Substitutions in a nanobody directed at a Poribacteria KOW domain-containing protein

The target was a KOW domain-containing protein from Poribacteria bacterium, possibly a single domain of it: MTEQSRLSIGDEVLIITGADDENTGVLVGSNEDTVNERMLYTVKIENRLWVGPANRVFSTGTTAEDARELLREYEAKQSDELLVQQAQREEEERRLTEAEDVEEAEPTEE

Starting nanobody, numbered sequentially along the chain: QVQLVESGGGLVQAEGSLRLSCLVSGDISGVYMLGWYRQAPGKQREFVARIFSSGRIKYADSVRGRFTISKDNSKKTLYLQMGSLQPEDTAVYYCRLLTNVPYWGQGTQVTVSS

Predicted structure:
Amino acid sequence: MTEQSRLSIGDEVLIITGADDENTGVLVGSNEDTVNERMLYTVKIENRLWVGPANRVFSTGTTAEDARELLREYEAKQSDELLVQQAQREEEERRLTEAEDVEEAEPTEE
Amino acid sequence: QVQLVESGGGLVQAEGSLRLSCLVSGDISGVYMLGWYRQAPGKQREFVARIFSSGRIKYADSVRGRFTISKDNSKKTLYLQMGSLQPEDTAVYYCRLLTNVPYWGQGTQVTVSS
């Protein structure tokens, strides 16, 4: 069985549009979402366009169940990365506050 | 380009064991899953076991407790240790990598005689 190694403009694709909602369409474009630092794909579904993140777009050889399991892994990884970033920011803020408190605590008396 | 090469299949007596290997050539990163599927003659291909890039593992109910999936990242190899084999486990076993696009190996035959 031979499969395409990547998605190309013109390919029929499976998109995961919701928790129990999926569609098939044709990949017609892609562009970078610089605000959210991710790729977006544009998919034609009948006579309308869907635009969404690349991690919701799969080859049609992929079942919706498998696609959803991968999507959950993507979302869990993204959530973990956000928690790590928040913890690092909080630690840096704590370190800076402690350094400022020491500098403010007492000038040398004498 | 990613390629998957299975090995380790063969003929084995019921209650016996086999270990399948799948060499993954090429670079993979990010979120993915590796897994084993099987197809017996005249039946649809069915899920056996999978392991995600996160390390999370799932098994089909029919093989839970008898089969163990694992991977060795340094050797880029996926394994399936099959124990307590029964004639109904006879099938071609396929290695699969899933990203946004699926990759399949060519399969390795496992035959369990009674």

Every structure and outcome here reflects a computed view of the interface, not a laboratory measurement.

1. Owing to G30→F and V31→P in CDR1, the complex was predicted to strengthen. Glycine had only grazed the target's K77, whereas phenylalanine lay against E73, Y74 and K77. Proline kept valine's contacts with the target's E73 and Y74 and added L70, while the binder's S53 and S54 gained hydrogen bonds to E73. Fuller coverage of the helix and a stiffer loop may both have contributed. This design became the reference, the baseline for comparison.

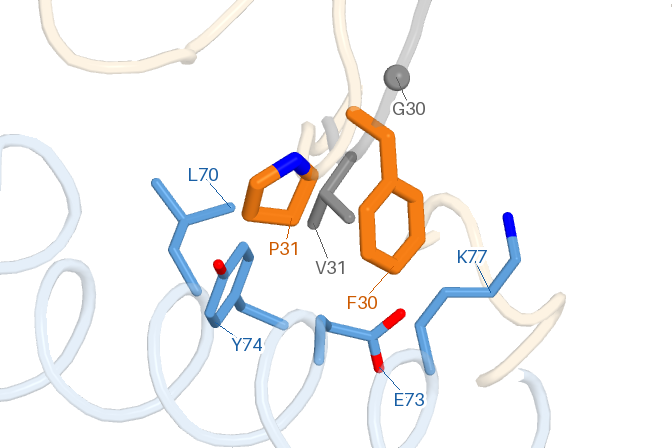
G30→F and V31→P beside the target's L70, E73, Y74 and K77, with old side chains gray, new ones orange and target residues blue. The close-ups each come from a single predicted structure, whose polar contacts are dashed; the description keeps to bonds found in a majority of the models.

2. The F52→K substitution in CDR2 seemed to hurt predicted binding. Phenylalanine had rested on the target's E69 and E73; lysine formed a salt bridge with E73 but left E69, and neighbouring salt bridges rearranged. Even on this acidic surface, a charge pair apparently could not replace nonpolar packing.

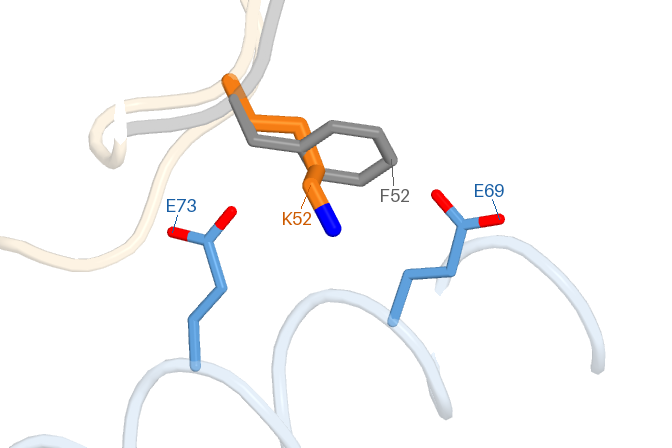
F52→K with the target's E69 and E73.

3. M33→K in CDR1 was judged strongly destabilizing for modelled binding. Methionine had packed against the target's D66 and L70, and with lysine no reliable placement of the nanobody emerged. Burying a charge next to leucine may have cost more than the nearby aspartate could repay.

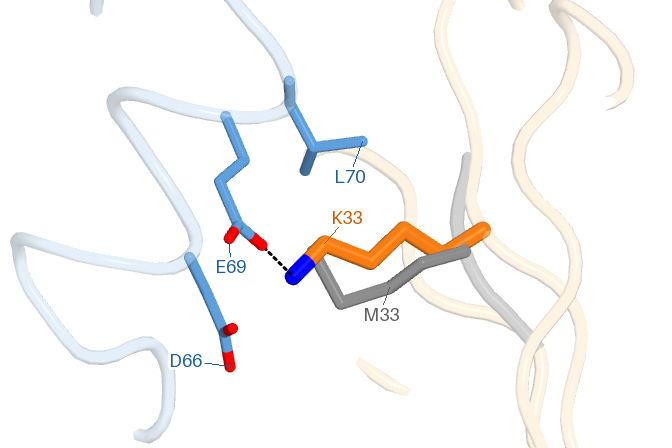
M33→K with the target's D66, E69 and L70.

4. For the design with P31→E and F52→L, expected binding was far weaker than the reference's. Contacts with the target's E69, L70, E73 and Y74 gave way to an uncertain binding geometry. Repulsion between the new glutamate and the acidic helix was a plausible cause, although neither substitution was tested alone.

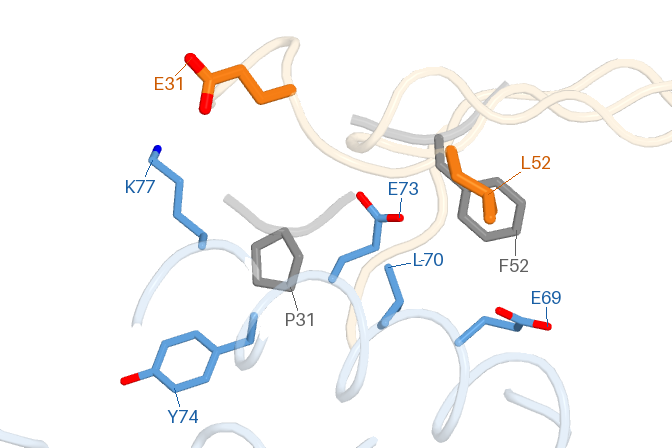
P31→E and F52→L laid onto the reference pose, with the target's E69, L70, E73, Y74 and K77.

5. With R50→N in CDR2, the modelled complex strengthened. Arginine had formed a salt bridge with the target's D66, whereas asparagine made no persistent contact, and the binder's V101 gained packing against the target's R6. The contacts did not readily explain the gain, though the binder's R96 also paired with D66 and may have made a second arginine redundant. R50→N was carried into the reference.

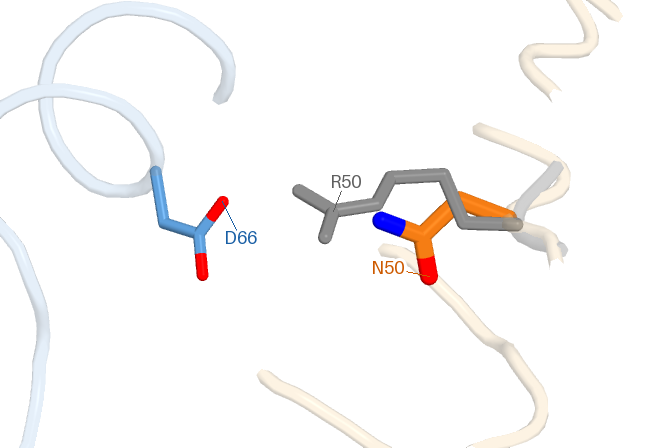
R50→N with the target's D66.

6. The Y32→V substitution in CDR1 appeared to hurt predicted binding severely. Both side chains merely brushed the target, but the binder's F30 lost the target's Y74, P31 shifted from L70 to E73, and the hydrogen bonds to E73 rearranged. Tyrosine therefore probably supported the shape of the loop.

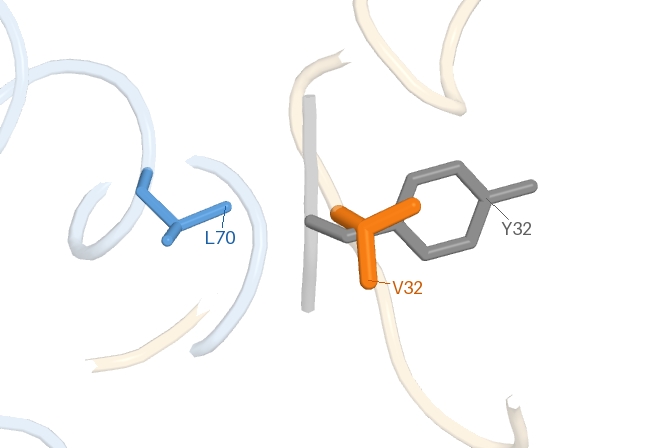
Y32→V with the target's L70.

7. The computed verdict on F52→Y with L98→F, the latter in CDR3, was destabilizing. Tyrosine hydrogen-bonded to the target's D66 but gave up packing on E73. Leucine had sat against the target's T62, D66 and L70; phenylalanine left D66 and reached F58 and S59. The binder also lost packing from F30 and M33 and a salt bridge from R56, suggesting that the extra bulk displaced its neighbours.

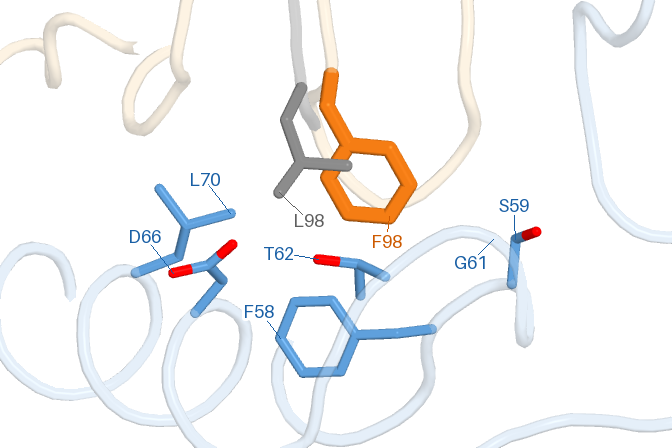
L98→F with the target's F58, S59, G61, T62, D66 and L70.

8. The design combining F52→Y and L98→I was expected to bind far more weakly than the reference. Tyrosine kept phenylalanine's contacts, but isoleucine only skimmed the target's T62, D66 and L70, and the binder's R96 lost its salt bridge to D66. Since the previous design shared the tyrosine, the steeper decline pointed to isoleucine, whose branch near the backbone probably fitted poorly.

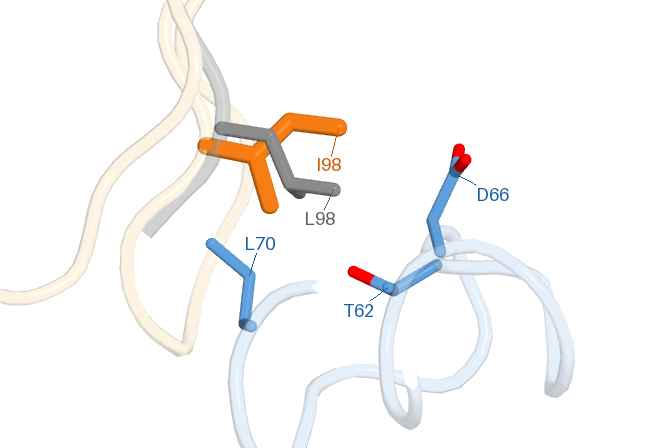
L98→I with the target's T62, D66 and L70.

9. After Y103→L in CDR3, the predicted complex held much as before. Tyrosine had packed on the target's Q4 and hydrogen-bonded to the backbone of Q4 and S5, while leucine only grazed E3 and Q4. These bonds to the N-terminal loop seemed dispensable, and the reference was unchanged.

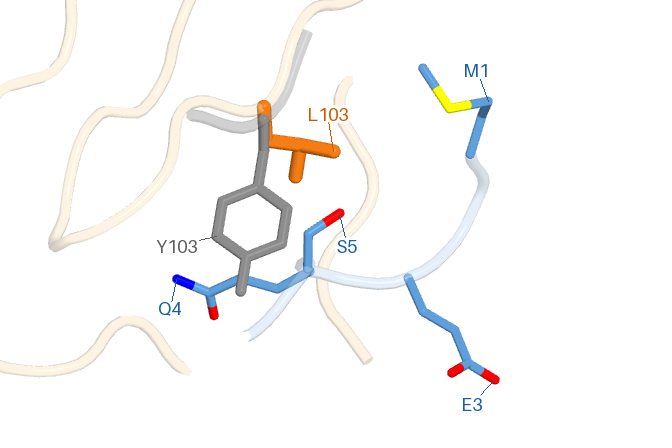
Y103→L with the target's M1, E3, Q4 and S5.

10. Together, F52→L and P102→I, the latter in CDR3, seemed to help predicted binding. Leucine preserved the packing on the target's E69 and E73. Proline had hardly met the target's Q4 and S59, whereas isoleucine made a backbone hydrogen bond to S59 and packed against G61. Unlike proline, isoleucine has a backbone NH to donate, which offered a possible explanation, although the two effects were not separated. Both substitutions entered the reference.

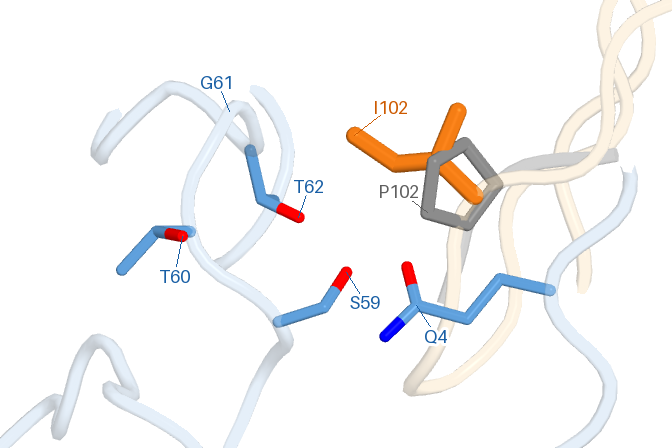
P102→I with the target's Q4, S59, T60, G61 and T62.

11. The pairing of L98→W and I102→R was computed to be strongly destabilizing. The original residues had engaged the target's S59, G61, T62, D66 and L70, and no dependable arrangement of the complex was found without them. Tryptophan may have been too large, or arginine unsuited to a close nonpolar contact.

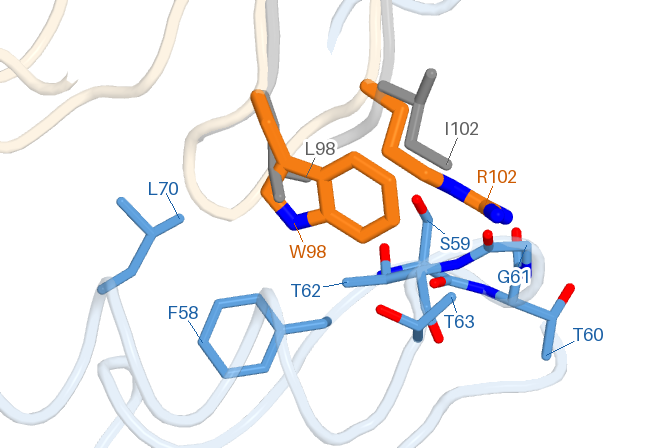
L98→W and I102→R laid onto the reference pose, with the target's F58, S59, T60, G61, T62, T63 and L70.

12. For the Y103→T design, expected binding was on par with the reference's. Threonine touched the target's Q4 as tyrosine had, again suggesting that the ring was unnecessary.

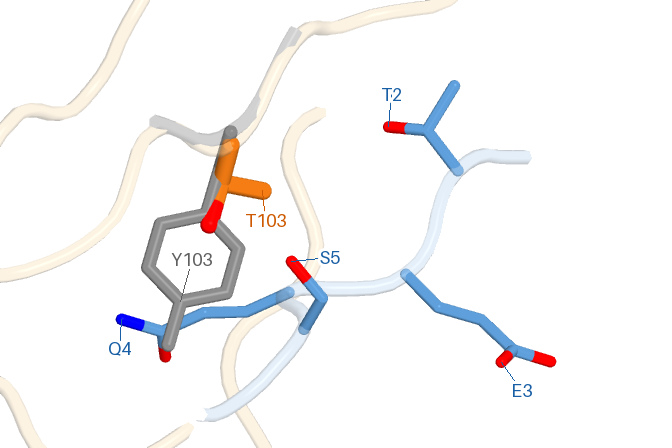
Y103→T with the target's T2, E3, Q4 and S5.

13. Owing to M33→I and L52→F, the modelled complex weakened. Isoleucine retained methionine's contact with the target's D66 but exchanged E69 for L70, and phenylalanine covered the same glutamates as leucine. These small shifts did not explain the loss, nor show which substitution caused it.

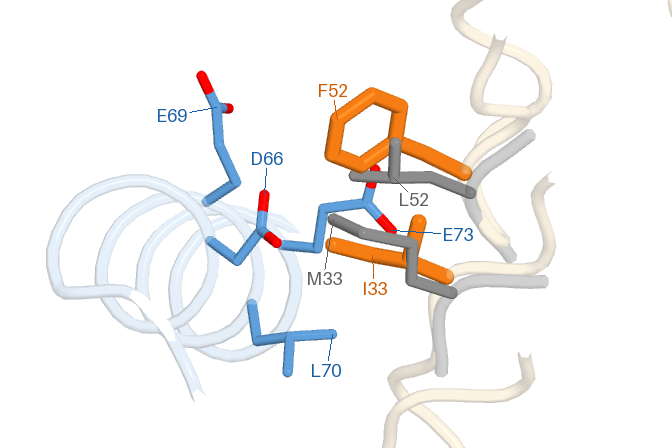
M33→I and L52→F with the target's D66, E69, L70 and E73.

14. The K58→H substitution in CDR2 seemed to do little to predicted binding. Lysine's salt bridge with the target's E65 gave way to a glancing contact with E69. Exposed charge pairs often contribute little, because water competes for both partners.

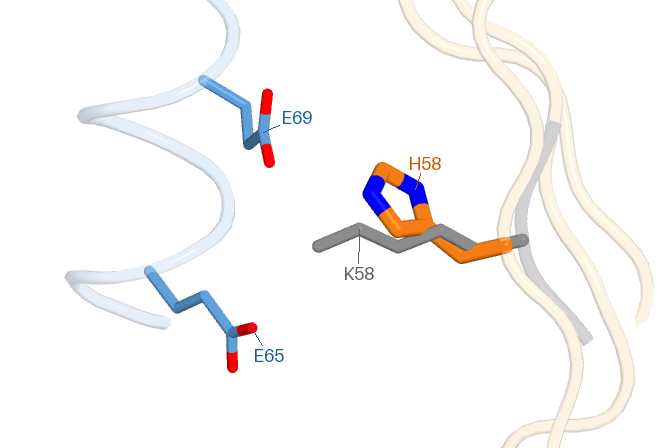
K58→H with the target's E65 and E69.

15. R56→N in CDR2 with Y103→H was judged neutral for modelled binding. Asparagine lost arginine's salt bridge to the target's E69 and just reached E73, while histidine lay against S5 instead of Q4. This salt bridge also appeared expendable.

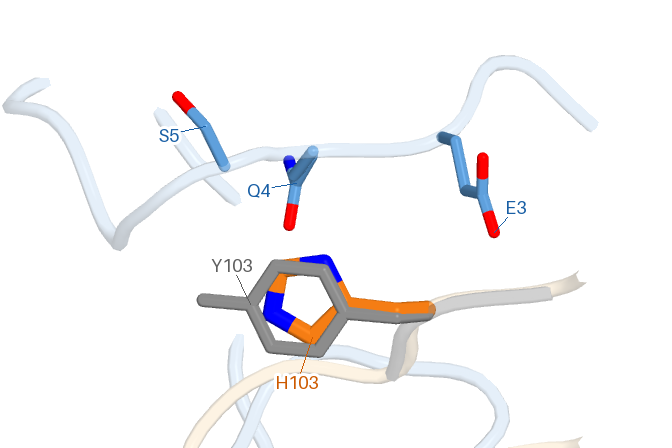
Y103→H with the target's E3, Q4 and S5.

16. For the T99→A design, altered in CDR3, expected binding was weaker than the reference's. Both residues only brushed the target's F58 and L70, so direct contacts gave no explanation. Threonine may have helped hold the loop in shape.

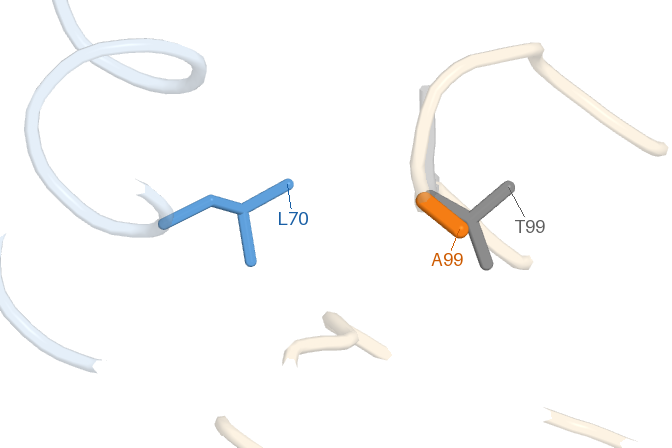
T99→A with the target's L70.

17. Following F30→G and P31→I, the predicted complex weakened. Glycine gave up phenylalanine's packing on the target's E73 and K77. Isoleucine covered both, along with proline's partners L70 and Y74, yet the binder's S53 and S54 lost hydrogen bonds to E73. These bonds had arrived with F30 and P31, suggesting that the pair helped seat CDR2.

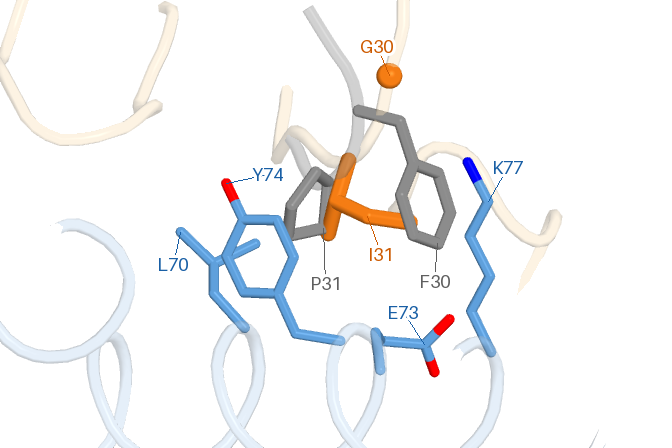
F30→G and P31→I with the target's L70, E73, Y74 and K77.

18. R56→K with Y103→F appeared to leave predicted binding about the same. Lysine preserved the salt bridge to the target's E69, and phenylalanine traded tyrosine's packing on Q4 for light contact with T2, Q4 and S5. Both positions again seemed tolerant, and the reference stood.

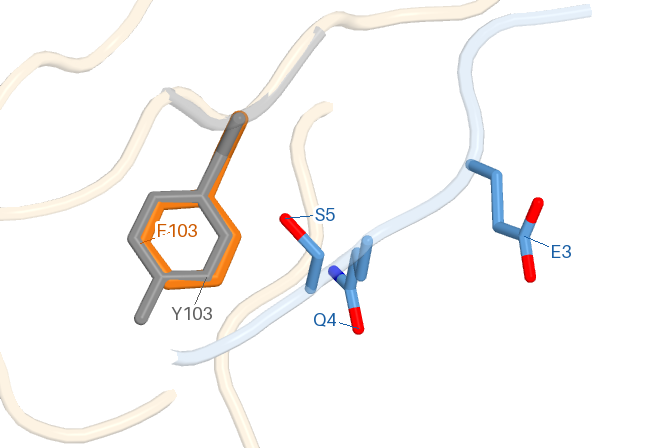
Y103→F with the target's E3, Q4 and S5.

The best design overall was the tenth, carrying G30→F, V31→P, R50→N, F52→L and P102→I. Its interface was modelled with confidence, and it was predicted to bind far better than the starting nanobody.

Final sequence: QVQLVESGGGLVQAEGSLRLSCLVSGDISFPYMLGWYRQAPGKQREFVANILSSGRIKYADSVRGRFTISKDNSKKTLYLQMGSLQPEDTAVYYCRLLTNVIYWGQGTQVTVSS

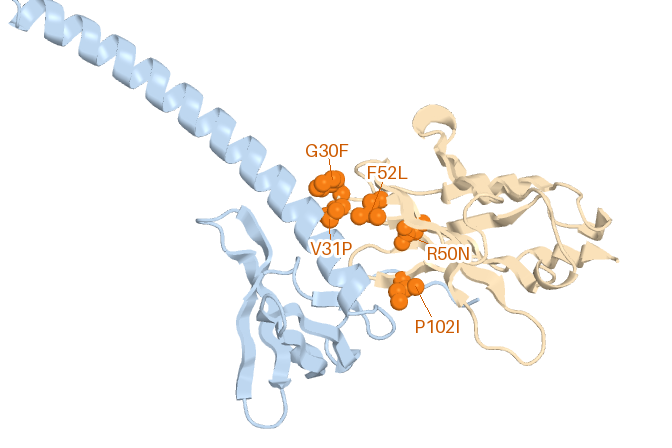
The whole final complex, with the target pale blue, the binder pale orange and side chains that differ from the start as orange spheres.

The predictions favored a binder that covered the target's helix from D66 to K77 with largely nonpolar side chains, despite its acidity. The preferred binder residues were F30 and P31 over L70, E73, Y74 and K77, a flexible, uncharged M33 beside D66, a hydrophobic residue such as leucine at 52, and L98 against T62, D66 and L70. The binder's S53 and S54 supplied hydrogen bonds to E73, and R96 a salt bridge to D66, while asparagine outperformed arginine at 50. In CDR3, N100 and I102 hydrogen-bonded to the target's A54–S59 segment, and V101 lay along Q4–L7. S53, S54, R96, N100 and V101 were never varied, so their importance was inferred from contacts alone.

The predictions disfavored lysine at binder positions 33 and 52, and the trimming of Y32 or T99 despite their slight contact with the target. Designs with glutamate at 31, isoleucine or an aromatic ring at 98, or arginine at 102 also fared worse, though always alongside another substitution. Positions 56, 58 and 103 tolerated every replacement tried and appeared the safest to vary.